The site on septation protein SpoVG, from an unclassified Candidatus Omnitrophota bacterium, posed a problem of mixed chemistry. Its strands and loops place aromatic and aliphatic side chains among both acids and bases, so an antibody has to cover the nonpolar patches without stranding the charges between them. All structures and outcomes described here were computed, and none was tested by experiment.

The target sequence: MIEVVRLFKCEGEGNIKAYADVQVAGEVIIKGLRVIAGESGLFVGMPANKSKKDGKYYDIVIFQGDSKKILEDAVLTAYKAE

The starting antibody Fv: VH: QVQLVQSGAEVKKPGSSVKVSCKASGGFIFYLAISWVRQAPGQGLEWMGWIALVADDTNYAQKFQGRVIITADESSNTAYMELNSLKSEDTAVYYCAKADIDVDESTGNLIQNSLDIWGQGTMVTVSS VL: DIVLTQTPLSLPVSLGDQASISCRSSQSLLHSDGNTYLHWYLQKPGQSPKLLIYKVSNRASGVPDRFSGSGSGTDFTLKISRVEAEDLGVYFCSQTDENNIVTFGAGTKLELK

In silico complex, binder last:
């Protein structure tokens, strides 16, 4: 079970439109999922941190299989509901 | 509406340090990317560095590397800029500003877009 | 670091004039993601800078359509079709490079003749 527990809509002109925090299985909160305006519409990006080693950003969370679709649907539904 | 309110003016002696605060309202500092920009009297704008807690990202302009420390505290919803080993040429107005962010879809990299919301500025005067 | 050179440093005008301000970069500002992160700010006396134009040609919210930006590569221009008194102040261009390092031009003061 994946629930959105906080949504912050971004005010600027960039392609990150919101950040979302989600609760997984009633027990784990994952912070900083990204609602991104891509060329093919809105999608959800994973939290990513900047590596001090090479200066590139790497995902710190991976959702797989059906959980990925469930997450994306939940976050985008919450974003569109305002 | 995000708003940024900075701490008051400071007068410092050479060799000392200053720590300027930038309190956010209308948003959460965890999700905001905050840049620091200074302006010496009668001079232009000079970017010092930025912080984005959401991506564990702190980056500094080379000129200030080793002298500047940019931090943020979620509990007070405040960003800070500390400048050490002050010299008279550090006399300036110091601004915090919210950076607008793009993400590169192919790499996931965050890209600092424009600075769209600015604090009111903090005058720091360094004199003997 | 990328150097931005603004010309002129001072631009005296009469109200109603057309104004044009140049910003040249020491290297191409075409980012690897295909965007150009070249922005324009106006700083009125005693105020913080305000965003006017982002990514070369996009007006920020509330910015009048008499402001327009153009350019590519290393050569960029801000134009004001009819200068009004509220447009007076110092204009800065800025850029973000591949490493998220921001630099500004030295500024162009738009002032009355």
């Amino acid at each position: 079970m994946i629930e959105v527990v906080r949504l912050f809509k971004c005010e600027g002109e960039g392609n990150i439109k919101a950040y979302a925090d989600v609760q997984v299985a009633g027990e784990v909160i994952i912070k900083g999922l990204r609602v991104i305006a891509g060329e093919s519409g809105l999608f959800v990006g994973m939290p990513a941190n900047k590596s001090k080693k090479d200066g590139k950003y790497y995902d710190i969370v991976i959702f797989q299989g059906d959980s990925k679709k469930i997450l994306e649907d939940a976050v985008l539904t919450a974003y569109k509901a305002e | 509406q995000v708003q940024l309110v900075q701490s008051g003016a400071e007068v410092k002696k050479p060799g000392s340090s200053v720590k300027v605060s930038c309190k956010a309202s209308g948003g959460f500092i965890f999700y905001l990317a905050i840049s620091w920009v200074r302006q010496a009297p009668g001079q232009g704008l000079e970017w010092m560095g930025w912080i984005a807690l959401v991506a564990d990202d702190t980056n500094y302009a080379q000129k200030f590397q080793g002298r500047v420390i940019i931090t943020a505290d979620e509990s007070s919803n405040t960003a800070y800029m500390e400048l050490n080993s002050l010299k008279s040429e550090d006399t300036a107005v110091y601004y915090c500003a919210k950076a607008d962010i793009d993400v590169d879809e192919s790499t996931g990299n965050l890209i600092q877009n424009s600075l769209d919301i600015w604090g009111q500025g903090t005058m720091v005067t360094v004199s003997s | 670091d990328i150097v931005l050179t603004q010309t002129p440093l001072s631009l005296p005008v009469s109200l109603g004039d057309q104004a044009s301000i140049s910003c040249r970069s020491s290297q191409s500002l075409l980012h690897s993601d295909g965007n150009t992160y070249l922005h324009w700010y106006l700083q009125k006396p005693g105020q913080s800078p305000k965003l006017l134009i982002y990514k070369v040609s996009n007006r920020a919210s509330g910015v009048p359509d008499r402001f327009s930006g153009s350019g590519s590569g290393t050569d960029f221009t801000l134009k004001i079709s009819r200068v009004e008194a509220e447009d007076l102040g110092v204009y800065f261009c800025s850029q973000t490079d591949e490493n998220n390092i921001v630099t500004f031009g030295a500024g162009t003061k738009l002032e009355l003749k």

Heavy- and light-chain residues carry the prefixes H: and L:, unprefixed residues belong to the target, and numbering is sequential along each chain. Each round was compared with the reference, the best design up to that point.

Round 1 combined H:Ala55 to Asp and H:Asp57 to Tyr in CDR-H2 with H:Asp102 to Glu in CDR-H3, and ranked lower. H:Asp55 formed a salt bridge with Arg34, but the alanine's backbone hydrogen bond to Lys50 disappeared. H:Tyr57 still lay against Lys50, without the aspartate's salt bridge to it or hydrogen bond to the target's Tyr57. Position 102 stayed peripheral. The new ion pair probably did not repay the loosening around Lys50.

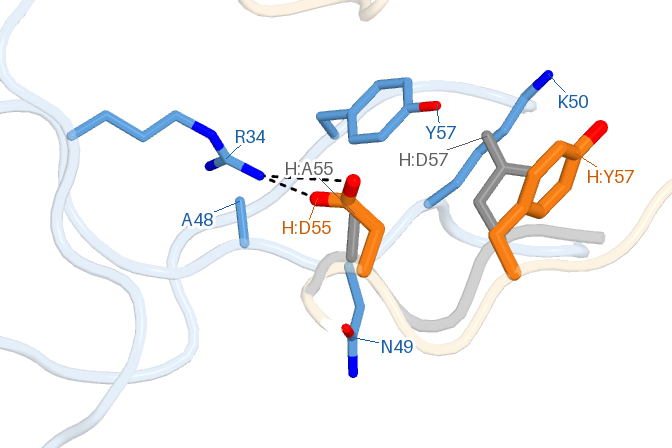
H:Ala55 to Asp and H:Asp57 to Tyr near Arg34, Lys50 and Tyr57, with old side chains gray, new ones orange and target residues blue. Here and below, any dashes link polar atoms that lie close in one sampled model; the description keeps to bonds found in a majority of the models.

In round 2, H:Glu105 to Leu in CDR-H3 was predicted to stabilize the complex, and the variant became the reference. The glutamate had rested on Gly38 and Phe43 with no salt bridge, and the leucine kept the Phe43 contact. A hydrocarbon side chain plausibly suits that ring better than a carboxylate, which is costly to strip of water.

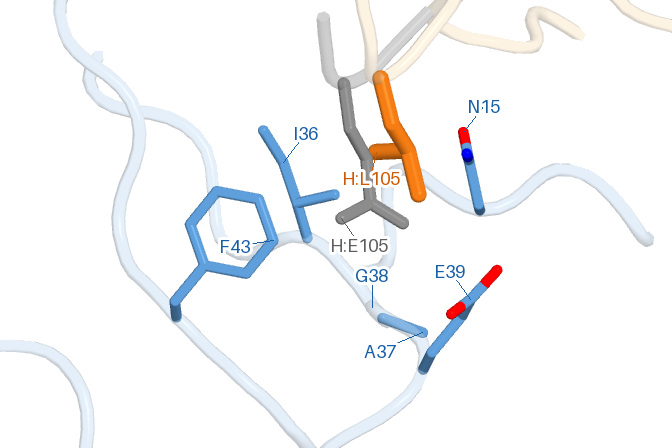
H:Glu105 to Leu beside Ile36, Gly38 and Phe43.

Round 3 tried H:Asn109 to Asp, also in CDR-H3, which was predicted to be tolerated but left the ranking about the same, so it was not kept. Like the asparagine, the aspartate packed against Tyr57 and hydrogen-bonded to its backbone. It added a salt bridge to Lys56, but exposed ion pairs often gain little over hydration.

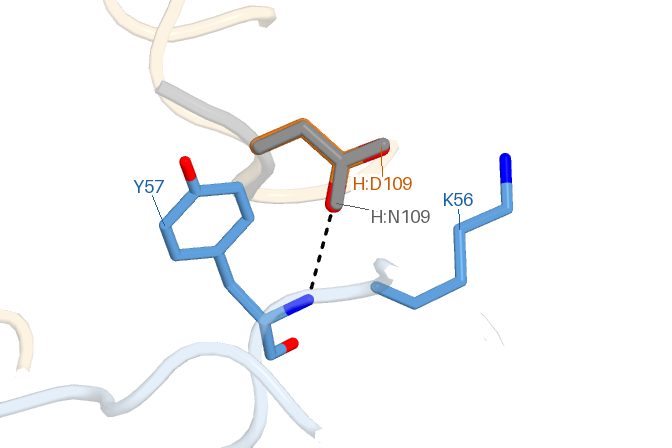
H:Asn109 to Asp beside Lys56 and Tyr57.

For round 4, H:Tyr31 to Gln and H:Leu32 to Phe in CDR-H1, with H:Asn109 to Arg, the predicted effect was strongly negative. The tyrosine had packed against Arg6, Phe8 and Tyr19 while hydrogen-bonding to Arg6 and Asp21. Glutamine stayed on the aromatic rings but reached neither charged residue. H:Phe32 lost the leucine's hold on Phe8, and H:Arg109 lost the bond to the Tyr57 backbone. Any of these could have contributed.

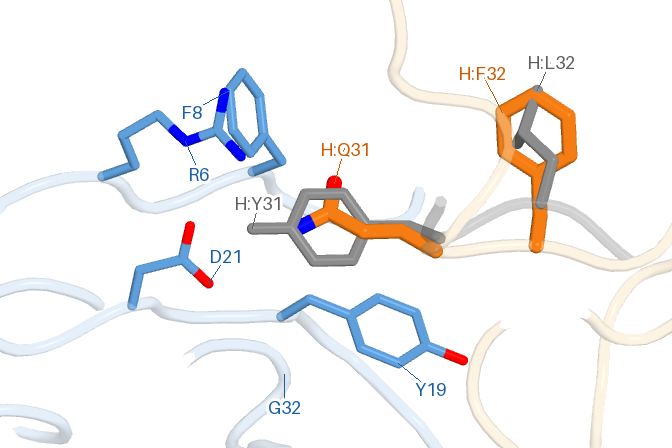
H:Tyr31 to Gln and H:Leu32 to Phe near Arg6, Phe8, Tyr19 and Asp21.

Round 5 paired H:Asp57 to Trp with H:Val103 to Asp in CDR-H3 and was far inferior by the score. Tryptophan covered Lys50 and Tyr57 without the aspartate's polar bonds, and the backbone bond from H:Ala55 to Lys50 broke. H:Asp103 gained a salt bridge to Arg34, but it put a charge against Ile16 and Ile36, where valine had presumably been the better match.

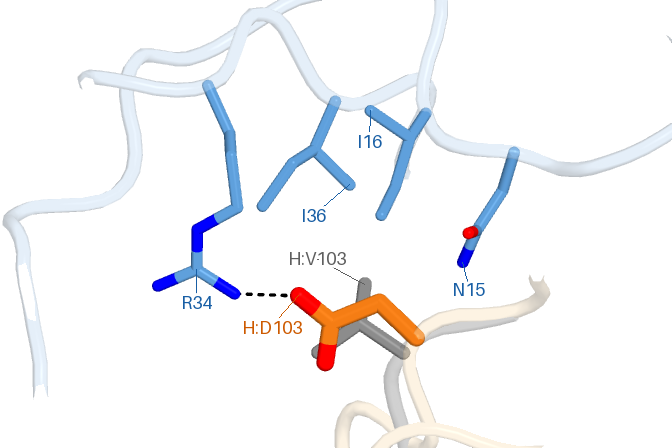
H:Val103 to Asp among Asn15, Ile16, Arg34 and Ile36.

In round 6, H:Phe30 to Ile, H:Tyr31 to Ser and H:Asp57 to Ser were together predicted to be severely damaging. The complex could not be modelled reliably, so the new contacts are unknown. The substitutions removed the ring lying on Lys31, the tyrosine spanning Arg6 and Asp21, and the acid paired with Lys50, perhaps too much support to lose at once.

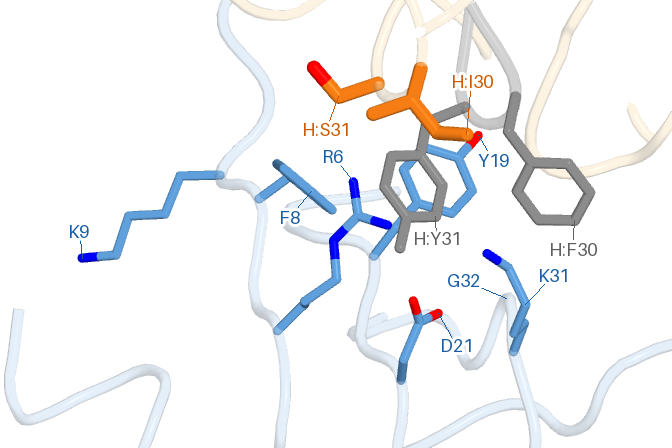
H:Tyr31 to Ser and H:Phe30 to Ile near Arg6, Tyr19, Asp21 and Lys31.

Round 7 brought together H:Asp100 to Asn, H:Asn109 to Asp and H:Leu110 to Gln in CDR-H3. The design ranked higher, and all three were carried forward. H:Asn100 kept the packing on Gly12 and Glu13 and the hydrogen bond to the Glu13 backbone, though not the one to Gly14. H:Asp109 again paired with Lys56, and H:Gln110 lay on Tyr57 as leucine had. Removing a negative charge beside Glu13 may have helped, but that change was not tested alone.

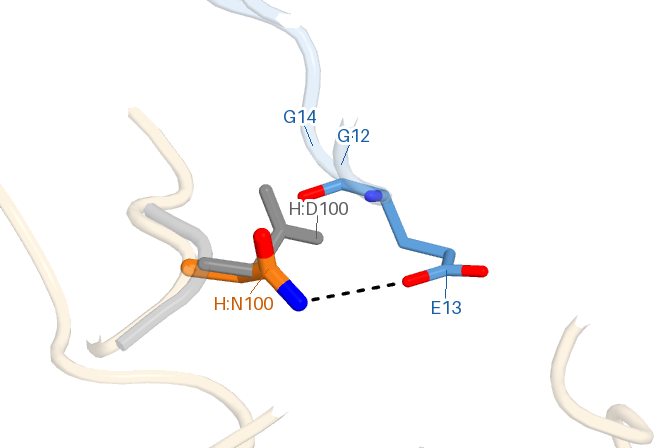
H:Asp100 to Asn beside Gly12, Glu13 and Gly14.

Round 8, H:Gln110 to Ile with H:Asp116 to Arg in CDR-H3, was predicted to destabilize the complex. Isoleucine added packing on Arg34 to the Tyr57 contact. The arginine only skirted the acidic loop around Gly12 and formed no salt bridge, while H:Asn100 slipped off Gly12. These small shifts do not clearly explain the decline.

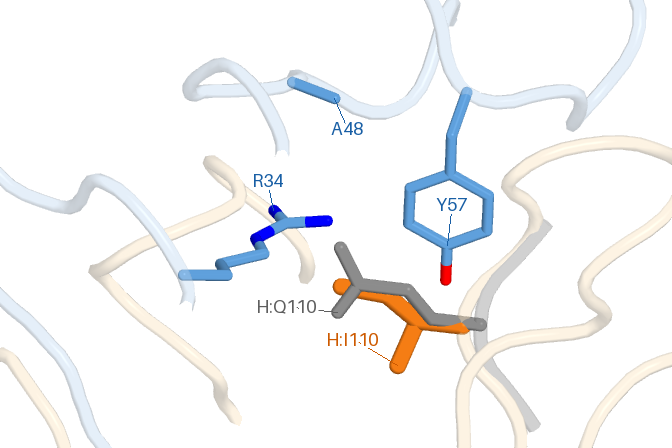
H:Gln110 to Ile near Arg34, Ala48 and Tyr57.

In round 9, H:Lys98 to His and H:Asn113 to Gly, both in CDR-H3, proved superior by the score and gave a new reference. Neither old side chain had held the target, and of the new residues only the glycine came near it, grazing Glu13. Elsewhere, H:Ser114 gained a backbone hydrogen bond to Glu13, and H:Asp102 bonded to the Asn15 backbone, despite now sitting close to the like charge of Glu13. The benefit was probably indirect, through the way the loop settled.

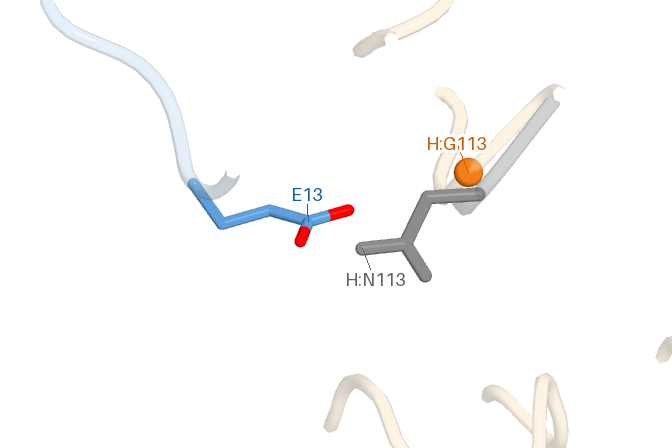
H:Asn113 to Gly next to Glu13.

The predicted effect of round 10, H:Gly27 to Met in CDR-H1 with L:Asn100 to Leu in CDR-L3, was negative. Methionine packed on Phe8, which glycine had hardly reached, but H:Phe28 and H:Tyr31 both lost Arg6. The light-chain position remained marginal. The added bulk may have displaced CDR-H1 from more valuable contacts.

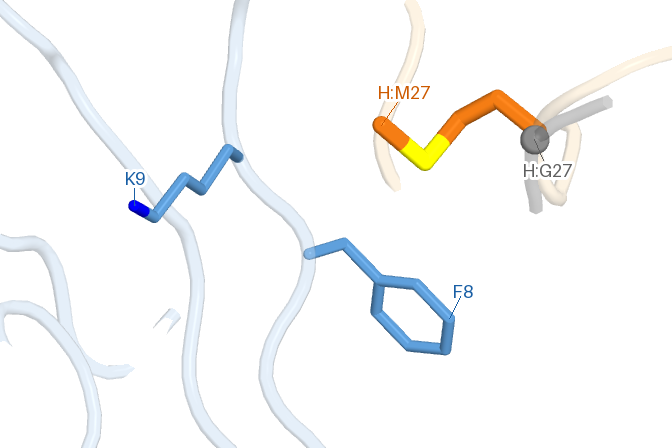
H:Gly27 to Met beside Phe8 and Lys9.

Round 11 introduced H:Tyr31 to Asp, H:Ile101 to Leu and H:Val103 to Tyr, and ranked far lower. No dependable binding geometry emerged. In the reference, both CDR-H3 residues had packed on Ile16, so this variant altered that nonpolar contact while also exchanging the CDR-H1 ring for a short acid that Asp21 might repel.

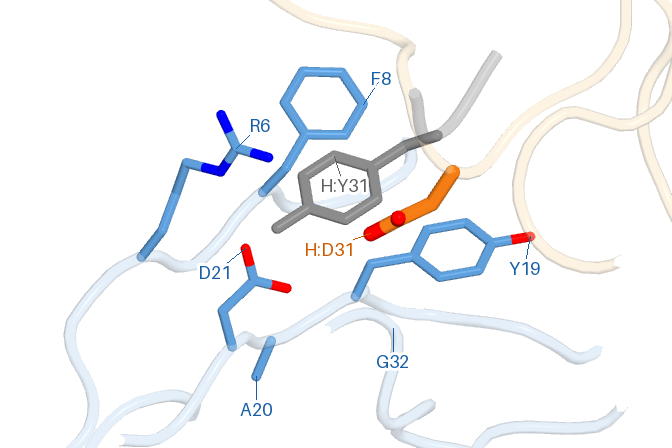
H:Tyr31 to Asp, laid onto the earlier design's pose, near Arg6, Phe8, Tyr19 and Asp21.

Round 12, with H:Gly27 to Val, H:Leu32 to Phe and H:Asp116 to Tyr, was inferior by the score. Both new CDR-H1 side chains packed on Phe8, but H:Phe28 lost its place there, which suggests crowding. H:Tyr116 stayed at the margin near Gly12, and a salt bridge between L:Lys55 and Glu13 disappeared.

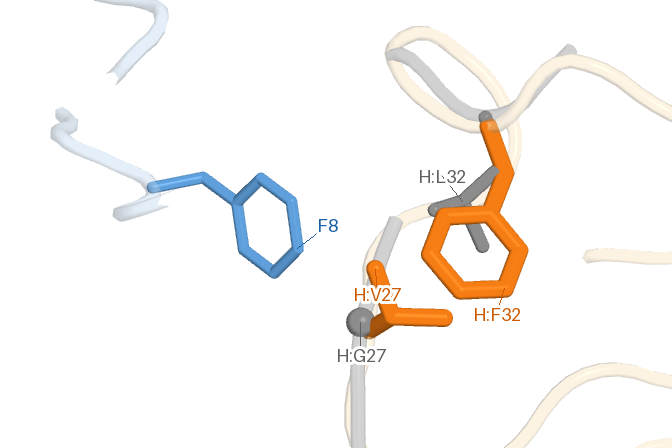
H:Leu32 to Phe and H:Gly27 to Val around Phe8.

Round 13 tested H:Leu32 to Tyr alone, and it was predicted to be damaging. Tyrosine packed on Phe8 just as leucine had, yet L:Lys55 again lost Glu13. The larger ring apparently added nothing useful and may have shifted the antibody against the neighbouring loop.

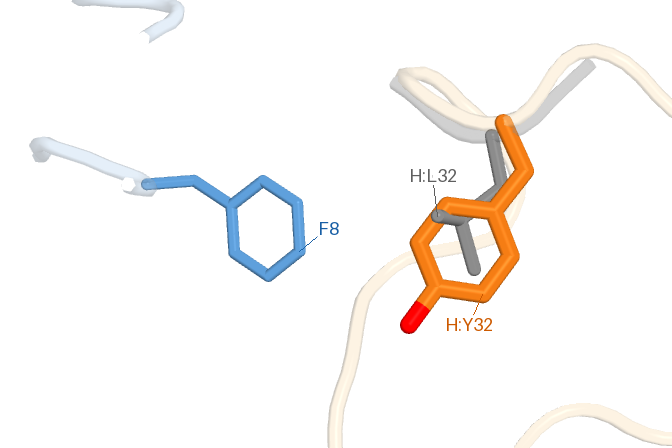
H:Leu32 to Tyr against Phe8.

In round 14, H:Asp57 to Glu, H:Leu105 to Tyr and H:Asp109 to Trp were predicted to destabilize the complex greatly. Glutamate preserved the polar bonds to Lys50 and Tyr57, but the packing on Tyr57 and the H:Ala55 backbone bond were lost. H:Tyr105 stayed on Phe43 and reached Ile36 and Arg34. H:Trp109 moved onto Gly55 and Lys56, giving up the salt bridge and its bond to the Tyr57 backbone. Larger side chains seem to have disturbed a close fit, though none can be singled out.

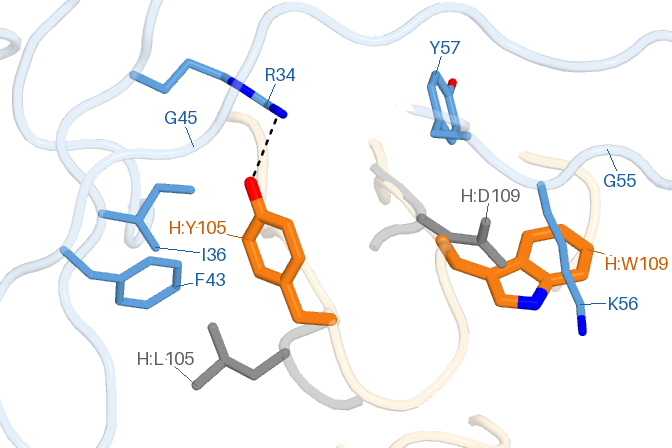
H:Leu105 to Tyr and H:Asp109 to Trp near Arg34, Phe43, Lys56 and Tyr57.

The predicted effect of H:Asp56 to Tyr in CDR-H2, in round 15, was neutral, and the reference stood. Both side chains simply rested on Asn49, suggesting that this contact depends little on charge or size.

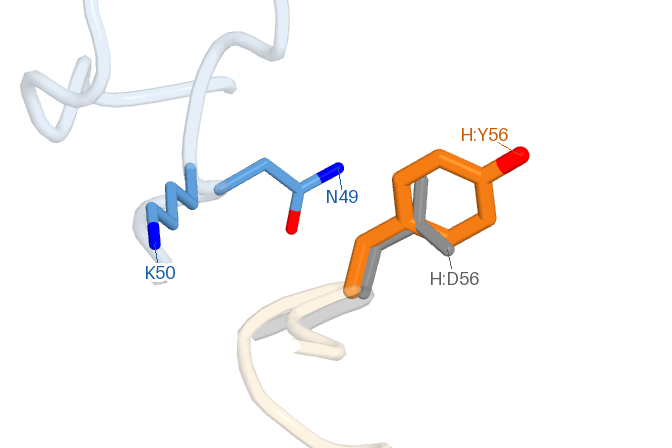
H:Asp56 to Tyr beside Asn49 and Lys50.

Round 16 combined H:Tyr31 to Glu, H:Asp56 to Thr and H:Val103 to Asn, with a strongly negative predicted effect. H:Glu31 formed a salt bridge to Arg6, but it left Phe8 and brought its charge close to Asp21. H:Thr56 hydrogen-bonded to Asn49 and H:Asn103 to Arg34, while framework residue H:Glu74 lost its salt bridge to Lys31. The new polar bonds probably could not offset lost aromatic packing and an amide set against Ile16 and Ile36.

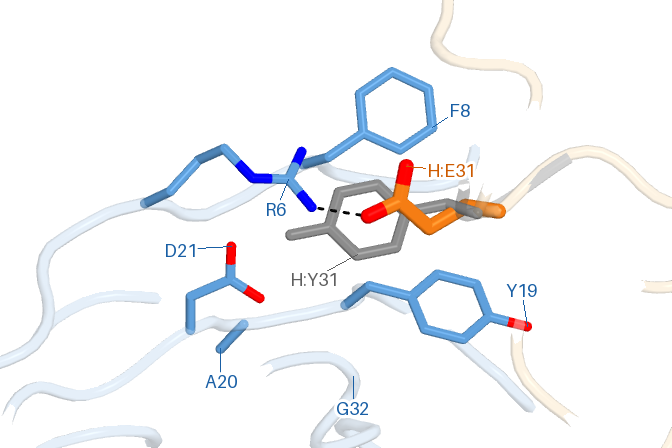
H:Tyr31 to Glu among Arg6, Phe8, Tyr19 and Asp21.

Round 17, H:Leu32 to Trp with H:Asn100 to Tyr, ranked lower. For all its size, tryptophan made only glancing contact with Phe8. H:Tyr100 packed on Cys10 and Gly12 where asparagine had covered Gly12 and Glu13, and L:Lys55 lost its salt bridge. Both rings may have been too large to preserve the arrangement around Glu13.

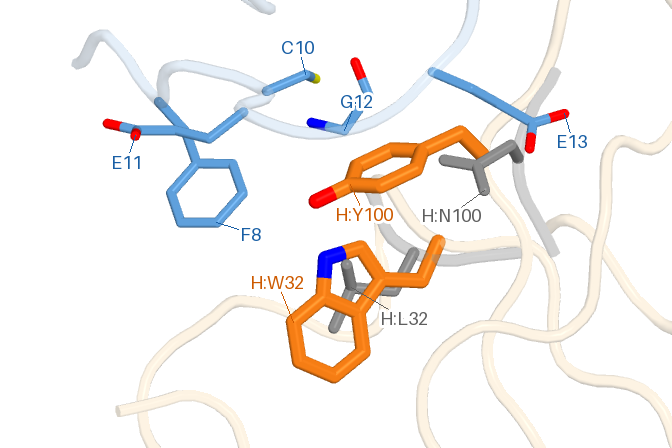
H:Asn100 to Tyr and H:Leu32 to Trp near Phe8, Cys10, Gly12 and Glu13.

In round 18, H:Ala55 to Ser, H:Asp57 to Trp and L:Lys55 to Leu in CDR-L2 were predicted to be very damaging. Serine kept the backbone bond to Lys50, but tryptophan retained only packing on that lysine, and leucine made no lasting contact. Salt bridges to Lys50, Glu13 and, indirectly, Lys56 all vanished, a likely reason for the fall.

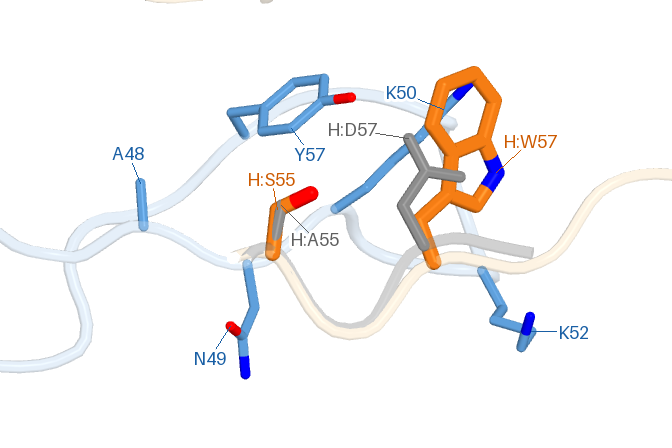
H:Ala55 to Ser and H:Asp57 to Trp near Asn49, Lys50 and Tyr57.

The best design was therefore the reference from round 9, carrying H:Lys98 to His, H:Asp100 to Asn, H:Glu105 to Leu, H:Asn109 to Asp, H:Leu110 to Gln and H:Asn113 to Gly. It ranked far higher than the start, with a confidently predicted interface.

Its sequence: VH: QVQLVQSGAEVKKPGSSVKVSCKASGGFIFYLAISWVRQAPGQGLEWMGWIALVADDTNYAQKFQGRVIITADESSNTAYMELNSLKSEDTAVYYCAHANIDVDLSTGDQIQGSLDIWGQGTMVTVSS VL: DIVLTQTPLSLPVSLGDQASISCRSSQSLLHSDGNTYLHWYLQKPGQSPKLLIYKVSNRASGVPDRFSGSGSGTDFTLKISRVEAEDLGVYFCSQTDENNIVTFGAGTKLELK

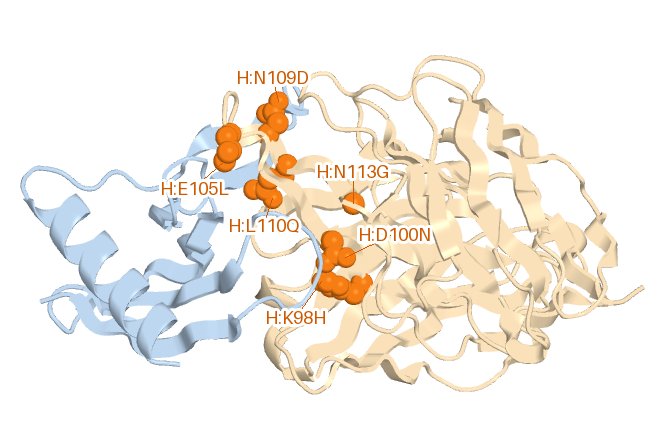
The whole final complex, with the target pale blue, the binder pale orange and the side chains that differ from the start as orange spheres.

On the strands bearing Arg6, Phe8, Tyr19 and Asp21, the predictions favored H:Tyr31, whose ring packs while its hydroxyl can hydrogen-bond, supported by H:Phe28, H:Phe30 and a leucine at H:32. At Lys50 and Tyr57 they favored the short acid H:Asp57, with the H:Ala55 backbone bond intact. Ile16 and Phe43 were best met by aliphatic side chains at H:101, H:103 and H:105, and Glu13 by neutral H:Asn100 and H:Ser114 with positive L:Lys55. The support for keeping H:Tyr31, H:Asp57 and H:Val103 came from combined substitutions, whereas the leucines at H:32 and H:105 each won a direct comparison. H:56 accepted acid or aromatic, and H:109 amide or acid.

The predictions argued against extra bulk around Phe8, against charge on the nonpolar patches, and against trading established bonds for new ones, since every variant that gained a contact with Arg34 ranked lower. They favored a well-seated CDR-H3 whose side chains matched the surface beneath them.